A tyrosine near the C terminus of the H/ACA RNA-protein complex protein Gar1 lies among methionines and charged side chains, forming the site where this antibody Fv is modelled to bind. Each effect described here comes from comparing predicted interfaces, so structures and outcomes alike are computed, not measured.

Target sequence: MICLGKVSHLNTQNLAIVLAKEKVNKNTKIFDSEMKLVGRVVNIFGPVKQPYLAISANKGFRITRLVGREVYRK

Starting Fv: VH: QVQLVQSGAEVKKPGASVKVSCKAFGYTFTSYYMHWVRQAPGQGLEWVGWINALRGRTNYAQKFQGRVTMTRDTSISTAYMELSRLRSDDTAVYYCARPSPRGSGLAIWGQGTMVTVSS VL: DIQMTQSPSSVSASVGDRVTIACRASESIEDELNWYQQRPGKAPQLLIYAATNLESGVPSRFSGSGSGTDFTLTINSLQPEDFATYYCQQDYTARFTFGGGTKLEIK

The predicted pose of the binder on its target:
């Protein structure tokens, strides 16, 4: 598990926004600090070396719980 | 160079505790989980647990619940594993290991710490 | 927790042989299976992650296949340095588990 960064906010489409420490691909599984699968990357934007990630939460997961928390990939 | 350096060998009596350290070099310590894996002499690998280095969250294998405690000190990039109420079948080499940048596969291993529990 | 069963427990082979090692999970782990090599007296080394991907620096004679519950490590054209013990390990759940190991010995 690799820390990608902290969720800064939700956008108007209710996606969690993360300024990533590294390059990440679309559809990458996203986990919380307890290795629980919470969602997937659905969009990537901004600078190549420090991209912003837009993360869609899994059904039934409360995406607001991620704000201010670190997210991880495998 | 990415490296994990563990504390030295320990000899303990049954009922005692042991605390093994693992100092990380060459990477951002808080960006990766730290895992602990043990291997009894002539036996296979056994996963003990992990610690989230940033937040200190842990998860332990069921057989170690209540006997193992994993901690870390982020100021010195060091992870710790403490095993209590030692018994002879805890005699093993204890490894710390860090995941690959590309997944959860354990790519970087410490040199191992031999813990001997004499009955 | 997910049990990982390796077979065979040991195998004898000669330099140049092709060897396959099987690993079975007690329930589906998708492709979230890693393979390790451990030479005597050494720490394990990661060979393959996510069932099929070679770790950096691993020779191309190693390959992994499978998904779900059944996985295979293949070593083409064995070299002297390949005589070691091999472990599979699942990282699908938060609690990792290893297989029992397969010892590859010189014939």
């Amino acid at each position: 598990m690799i820390c990608l960064g902290k969720v800064s906010h939700l956008n108007t489409q209710n996606l969690a926004i993360v300024l990533a420490k590294e390059k990440v691909n679309k559809n990458t599984k996203i986990f919380d600090s307890e290795m629980k699968l919470v969602g997937r990357v659905v969009n990537i934007f901004g600078p190549v070396k420090q991209p912003y990630l837009a993360i869609s939460a899994n059904k039934g997961f409360r995406i607001t719980r991620l704000v201010g928390r670190e997210v991880y990939r495998k | 160079q990415v490296q994990l350096v563990q504390s030295g060998a320990e000899v303990k009596k049954p009922g005692a505790s042991v605390k093994v350290s693992c100092k990380a070099f060459g990477y951002t310590f808080t960006s990766y989980y730290m895992h602990w894996v043990r291997q009894a002499p002539g036996q296979g690998l056994e996963w003990v647990g992990w610690i989230n280095a940033l937040r200190g969250r842990t998860n332990y294998a069921q057989k170690f619940q209540g006997r193992v405690t994993m901690t870390r000190d982020t100021s010195i990039s060091t992870a710790y594993m403490e095993l209590s109420r030692l018994r002879s079948d805890d005699t093993a080499v204890y490894y710390c290991a860090r995941p690959s940048p590309r997944g959860s596969g354990l790519a970087i291993w410490g040199q191992g710490t031999m813990v001997t529990v004499s009955s | 927790d997910i049990q990982m069963t390796q077979s065979p427990s040991s195998v004898s082979a000669s330099v140049g042989d092709r060897v396959t090692i099987a690993c079975r999970a007690s329930e589906s782990i998708e492709d979230e299976l890693n393979w390790y090599q451990q030479r005597p007296g050494k720490a394990p080394q990661l060979l393959i992650y996510a069932a099929t991907n070679l770790e950096s620096g691993v020779p191309s004679r190693f390959s992994g296949s499978g998904s779900g519950t059944d996985f295979t490590l293949t070593i083409n054209s064995l070299q002297p340095e390949d005589f070691a013990t091999y472990y599979c390990q699942q990282d699908y759940t938060a609690r990792f588990t290893f297989g029992g190991g397969t010892k590859l010995e010189i014939k």

Numbering is sequential along each chain and follows no antibody scheme. Each mutant is made from, and compared with, the best design so far, called the template.

## Heavy-chain G103I

Heavy-chain G103I, in CDR-H3, is predicted to be severely damaging. The glycine only grazes target R73 and K74, and with isoleucine the complex cannot be modelled reliably. There may be no room for a branched side chain, or the loop may need a backbone shape that favors glycine.

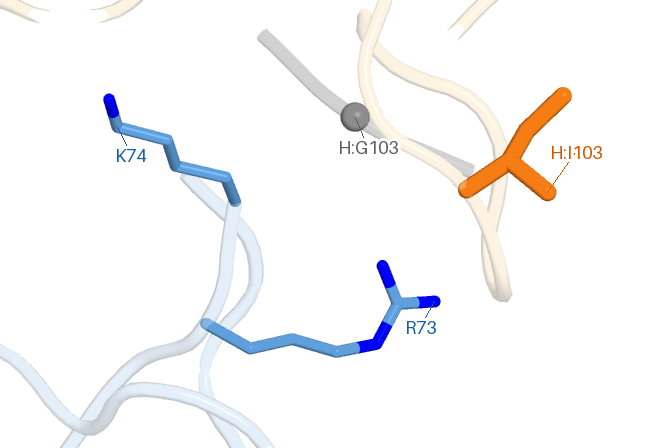
Heavy-chain G103I beside target R73 and K74, with the old residue in gray, the new in orange and the target's residues in blue. The close-ups each come from a single predicted structure, whose polar contacts are dashed; a bond that most other predictions lack is treated as absent in the text.

## Heavy-chain N52L

Heavy-chain N52L, in CDR-H2, brings a large predicted loss. The asparagine hydrogen-bonds to target Y72, while the mutant has no dependable binding pose. Leucine is similar in size but lacks the amide, which suggests that polarity matters here.

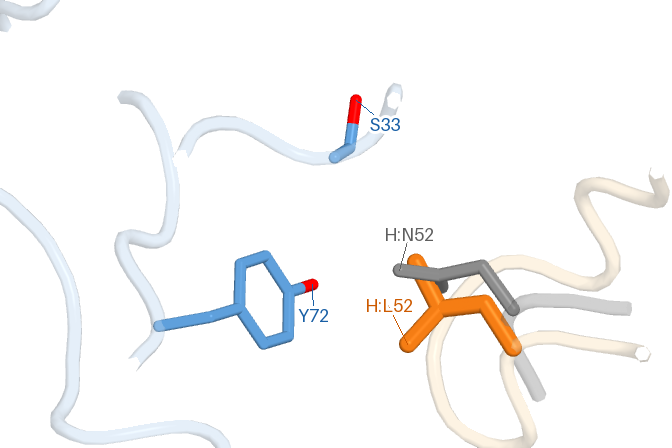
Heavy-chain N52L with target S33 and Y72.

## Heavy-chain R57G

Heavy-chain R57G, also in CDR-H2, is predicted to be tolerated without benefit, so the template stays. The arginine's salt bridge to target E34 disappears, and glycine makes no lasting contact. A new salt bridge between light-chain D91 and target K74 may compensate, or the original one may contribute little.

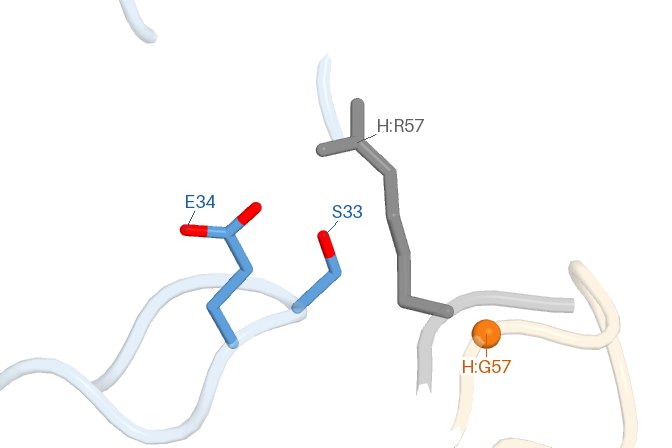
Heavy-chain R57G near target S33 and E34.

## Heavy-chain R55V

The CDR-H2 substitution heavy-chain R55V is expected neither to help nor to hurt, and is not kept. Arginine pairs with target E70, whereas valine merely brushes target S33. The charge pair appears dispensable, as is common when water competes for both partners.

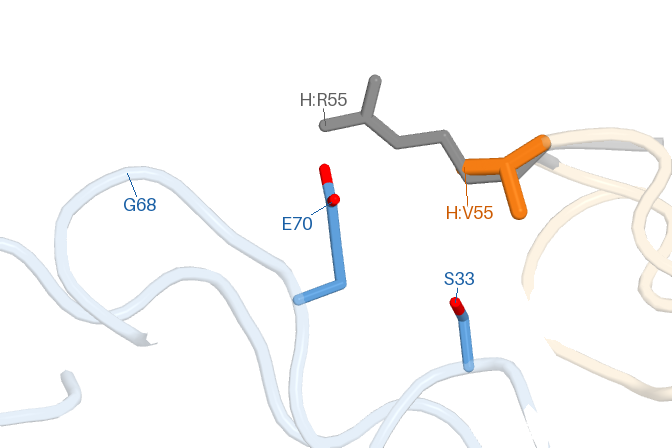
Heavy-chain R55V with target S33, G68 and E70.

## Heavy-chain Y33F and light-chain E32D

Together, heavy-chain Y33F in CDR-H1 and light-chain E32D in CDR-L1 give a large predicted gain, and both enter the template. The tyrosine lies against target M1, M35 and Y72 and hydrogen-bonds to the backbone of target S33. Phenylalanine loses that bond and the M35 contact, but keeps the other packing and adds a backbone-to-backbone hydrogen bond with target M1. Heavy-chain N52 now bonds to the target S33 backbone, so removing the hydroxyl may let the neighboring groups settle better.

The shorter light-chain aspartate retains salt bridges to target K29 and K74 but no longer packs against the latter. This mutant alone cannot divide the credit.

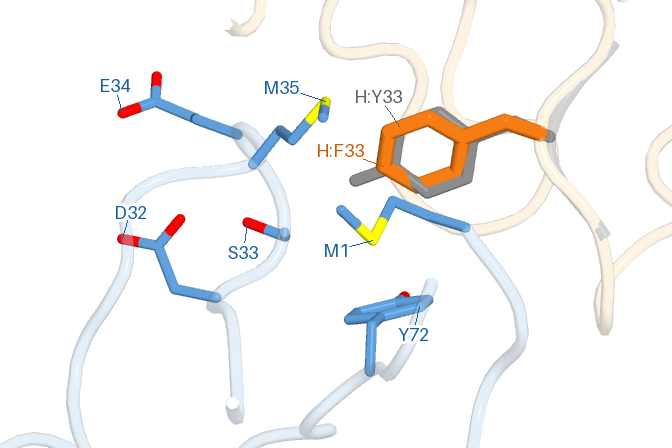
Heavy-chain Y33F among target M1, S33, M35 and Y72.

## Heavy-chain R57H and P99A

Combining heavy-chain R57H in CDR-H2 with P99A in CDR-H3 is predicted to be advantageous, and the pair is carried forward. Histidine rests against target E34 as arginine does, but trades the salt bridge for a hydrogen bond to target S33. At heavy-chain position 99, both residues make only glancing contact with target M1. A compact polar ring may suit this target loop, though either substitution could be responsible.

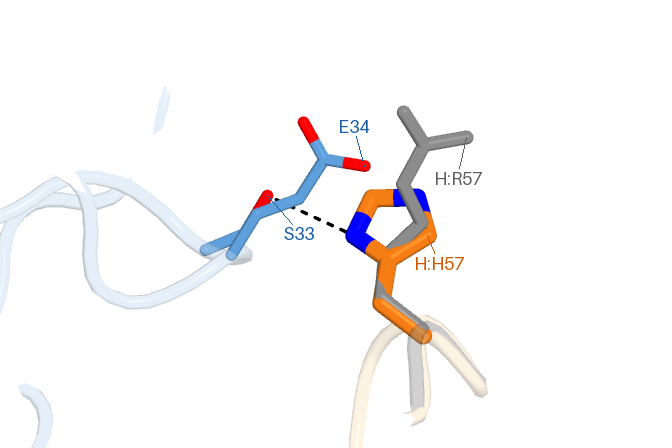
Heavy-chain R57H beside target S33 and E34.

## Heavy-chain A99P

Restoring the CDR-H3 proline with heavy-chain A99P is predicted to be harmless but no better, so alanine stays. Alanine skims target M1, and proline skims target M1 and I2. Because this reversal changes so little, the preceding gain probably belongs to heavy-chain R57H.

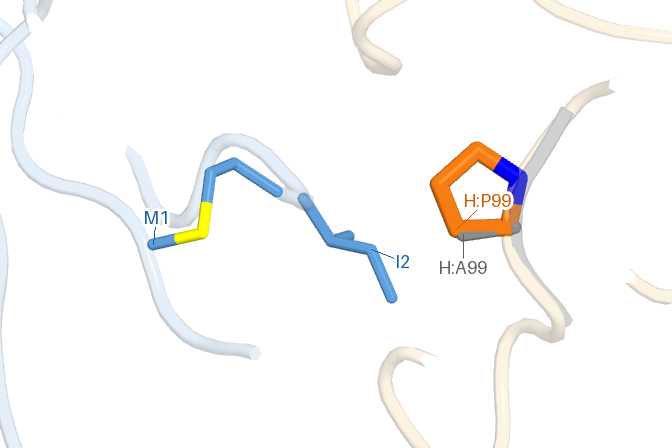
Heavy-chain A99P near target M1 and I2.

## Heavy-chain N52Y

Heavy-chain N52Y is expected to hurt badly. In the template, this CDR-H2 asparagine hydrogen-bonds to both target Y72 and the backbone of target S33; with tyrosine, the Fv cannot be placed with confidence. Leucine and tyrosine fare equally poorly, suggesting that the position needs small size and hydrogen bonding together.

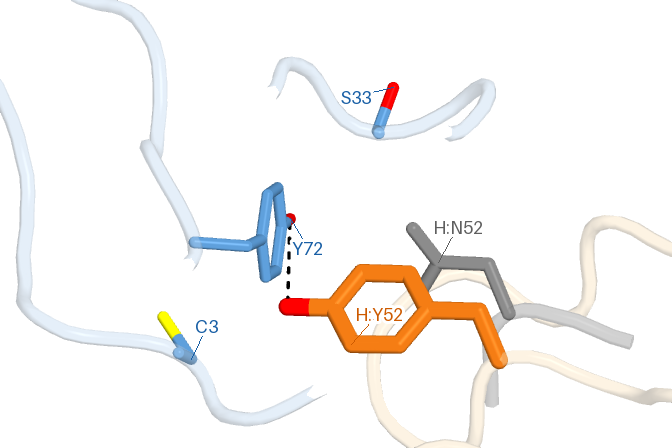
Heavy-chain N52Y with target C3, S33 and Y72.

## Heavy-chain L54T

Heavy-chain L54T, in CDR-H2, is predicted to be neutral and is not adopted. Leucine leans on target E70, while threonine only just reaches target E70 and Y72. The leucine's packing seems to add little in this template.

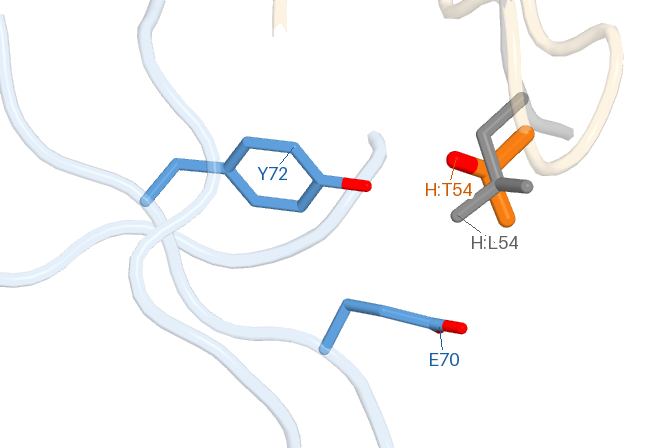
Heavy-chain L54T beside target E70 and Y72.

## Light-chain D32E

The CDR-L1 reversal light-chain D32E yields no predicted gain or loss, and the template keeps aspartate. Both acids form salt bridges with target K29 and K74, and glutamate's extra packing against K74 brings no evident benefit. This points to heavy-chain Y33F as the main source of the earlier large gain, although the template has changed in between.

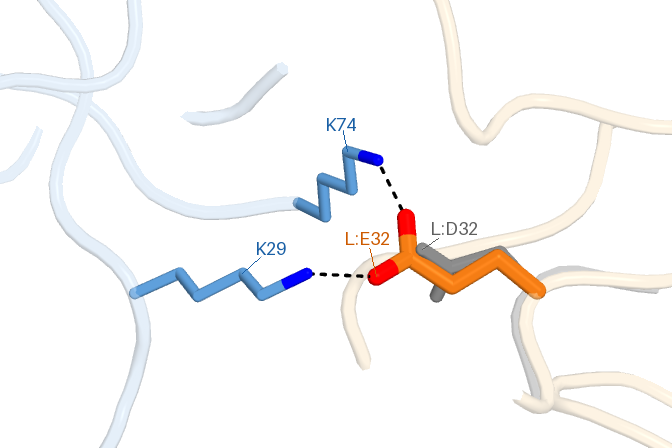
Light-chain D32E with target K29 and K74.

## Heavy-chain Y32A and R55Q

Heavy-chain Y32A in CDR-H1 and R55Q in CDR-H2 are predicted to be tolerated as a pair, leaving the template unchanged. Alanine gives up the tyrosine's packing against target I2. Glutamine stays against target S33 and replaces the salt bridge to target E70 with hydrogen bonds to E70 and Y72. Meanwhile, heavy-chain A99 settles onto target I2 and the heavy-chain G103 backbone bonds to target R73, so losses and gains may cancel.

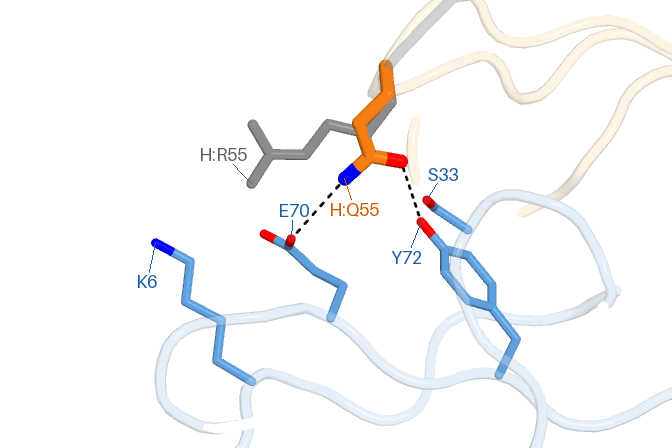
Heavy-chain R55Q among target K6, S33, E70 and Y72.

## Heavy-chain R55A

Heavy-chain R55A is predicted to be helpful and joins the template. It removes the salt bridge to target E70 and most of the contact with target S33, but heavy-chain N52 now packs against target Y72. A very small side chain may let CDR-H2 sit closer. Losing the charge is unlikely to be the whole explanation, since the valine and glutamine mutants show no gain, albeit in different sequence contexts.

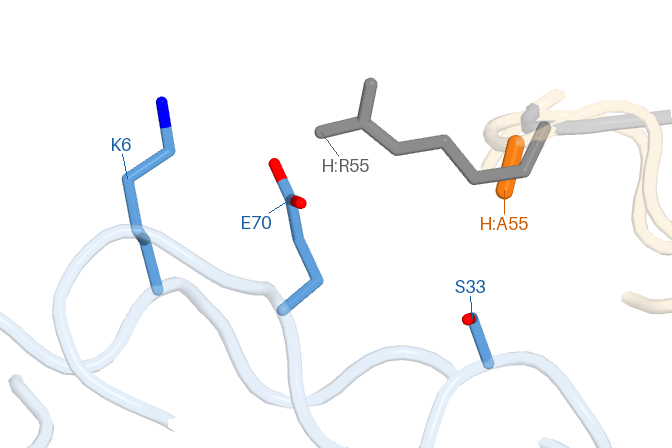
Heavy-chain R55A near target K6, S33 and E70.

## Heavy-chain S31D and light-chain Y92W

Heavy-chain S31D in CDR-H1 with light-chain Y92W in CDR-L3 is expected to make little difference, and neither is kept. Aspartate preserves the serine's backbone hydrogen bond with target C3 and adds a salt bridge to target K21. Tryptophan, like the tyrosine, remains at the fringe of target K74, and also grazes target K29. The added charge pair gives no net advantage in this combination.

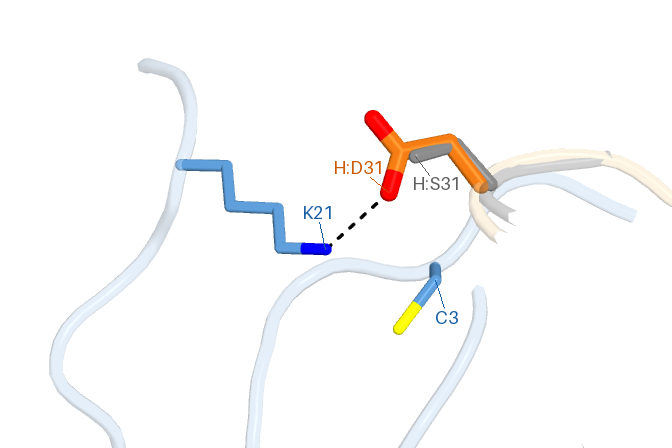
Heavy-chain S31D with target C3 and K21.

## Heavy-chain S31D and L54V

Pairing heavy-chain S31D with the CDR-H2 substitution L54V is predicted to be harmful, so the template stands. Aspartate again contacts target C3 and K21, and valine still lies against target E70, but heavy-chain N52 loses its packing with target Y72. That loss may explain the result. Valine cannot be blamed alone, since it is not tested separately and the similarly shaped threonine is tolerated in an earlier template.

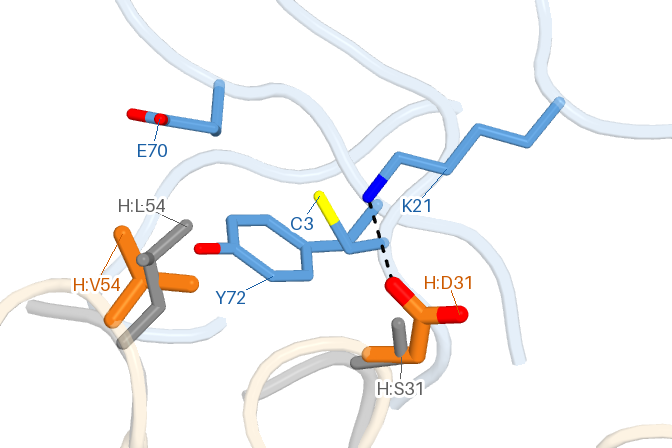
Heavy-chain S31D and L54V with target C3, K21, E70 and Y72.

## Heavy-chain P101Y and light-chain A94F

Heavy-chain P101Y in CDR-H3 and light-chain A94F in CDR-L3 produce a predicted loss and are set aside. Tyrosine keeps the backbone hydrogen bond to target R73 and adds packing and a hydrogen bond with target E22. Phenylalanine contacts target M35, as alanine does. These contacts do not explain the loss; a less rigid loop or crowding are possibilities.

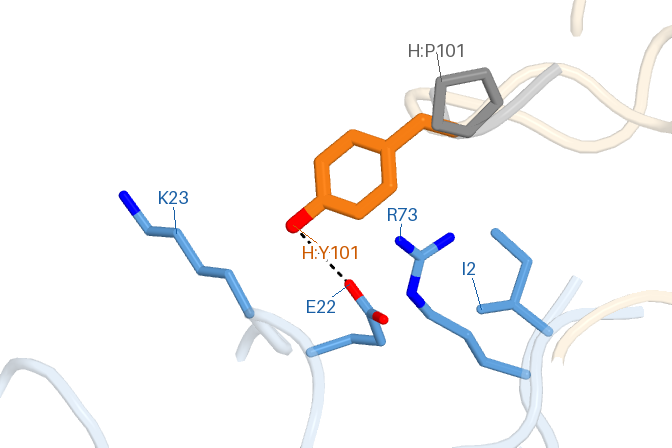
Heavy-chain P101Y among target I2, E22, K23 and R73.

## What Gar1 wants from a binder

The best design is the heavy-chain R55A mutant, which also carries heavy-chain Y33F, R57H and P99A and light-chain E32D. It shows a large predicted gain over the start, and its interface is modelled with confidence.

Final Fv: VH: QVQLVQSGAEVKKPGASVKVSCKAFGYTFTSYFMHWVRQAPGQGLEWVGWINALAGHTNYAQKFQGRVTMTRDTSISTAYMELSRLRSDDTAVYYCARASPRGSGLAIWGQGTMVTVSS VL: DIQMTQSPSSVSASVGDRVTIACRASESIEDDLNWYQQRPGKAPQLLIYAATNLESGVPSRFSGSGSGTDFTLTINSLQPEDFATYYCQQDYTARFTFGGGTKLEIK

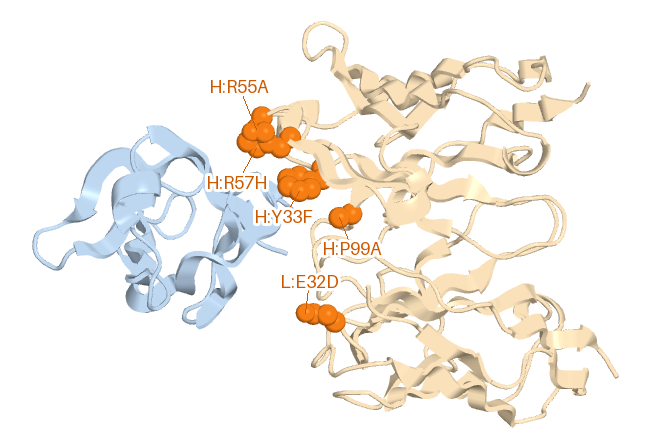
The final complex, with Gar1 in pale blue, the Fv in pale orange and side chains that differ from the start as orange spheres.

The predictions favor a close fit around target M1, S33 and Y72. On the heavy chain, that means phenylalanine at 33 for packing, asparagine at 52 for hydrogen bonds, a small alanine at 55 and histidine at 57. Heavy-chain W50 and light-chain A94 and F96 cover target M35, though none is tested alone.

Acidic light-chain residues meet the target's lysines, with E30 pairing with target K29 and either acid at 32 with target K74. Backbone hydrogen bonds from heavy-chain S31 and P101 and light-chain D91 reach target C3, R73 and K74, respectively.

The predictions argue most strongly against a hydrophobic or bulky replacement for heavy-chain N52 and against isoleucine in place of heavy-chain G103. They also disfavor heavy-chain S31D with L54V, and heavy-chain P101Y with light-chain A94F. Salt bridges to target K21, E34 and E70 show no clear predicted benefit, so fit deserves priority over added charge.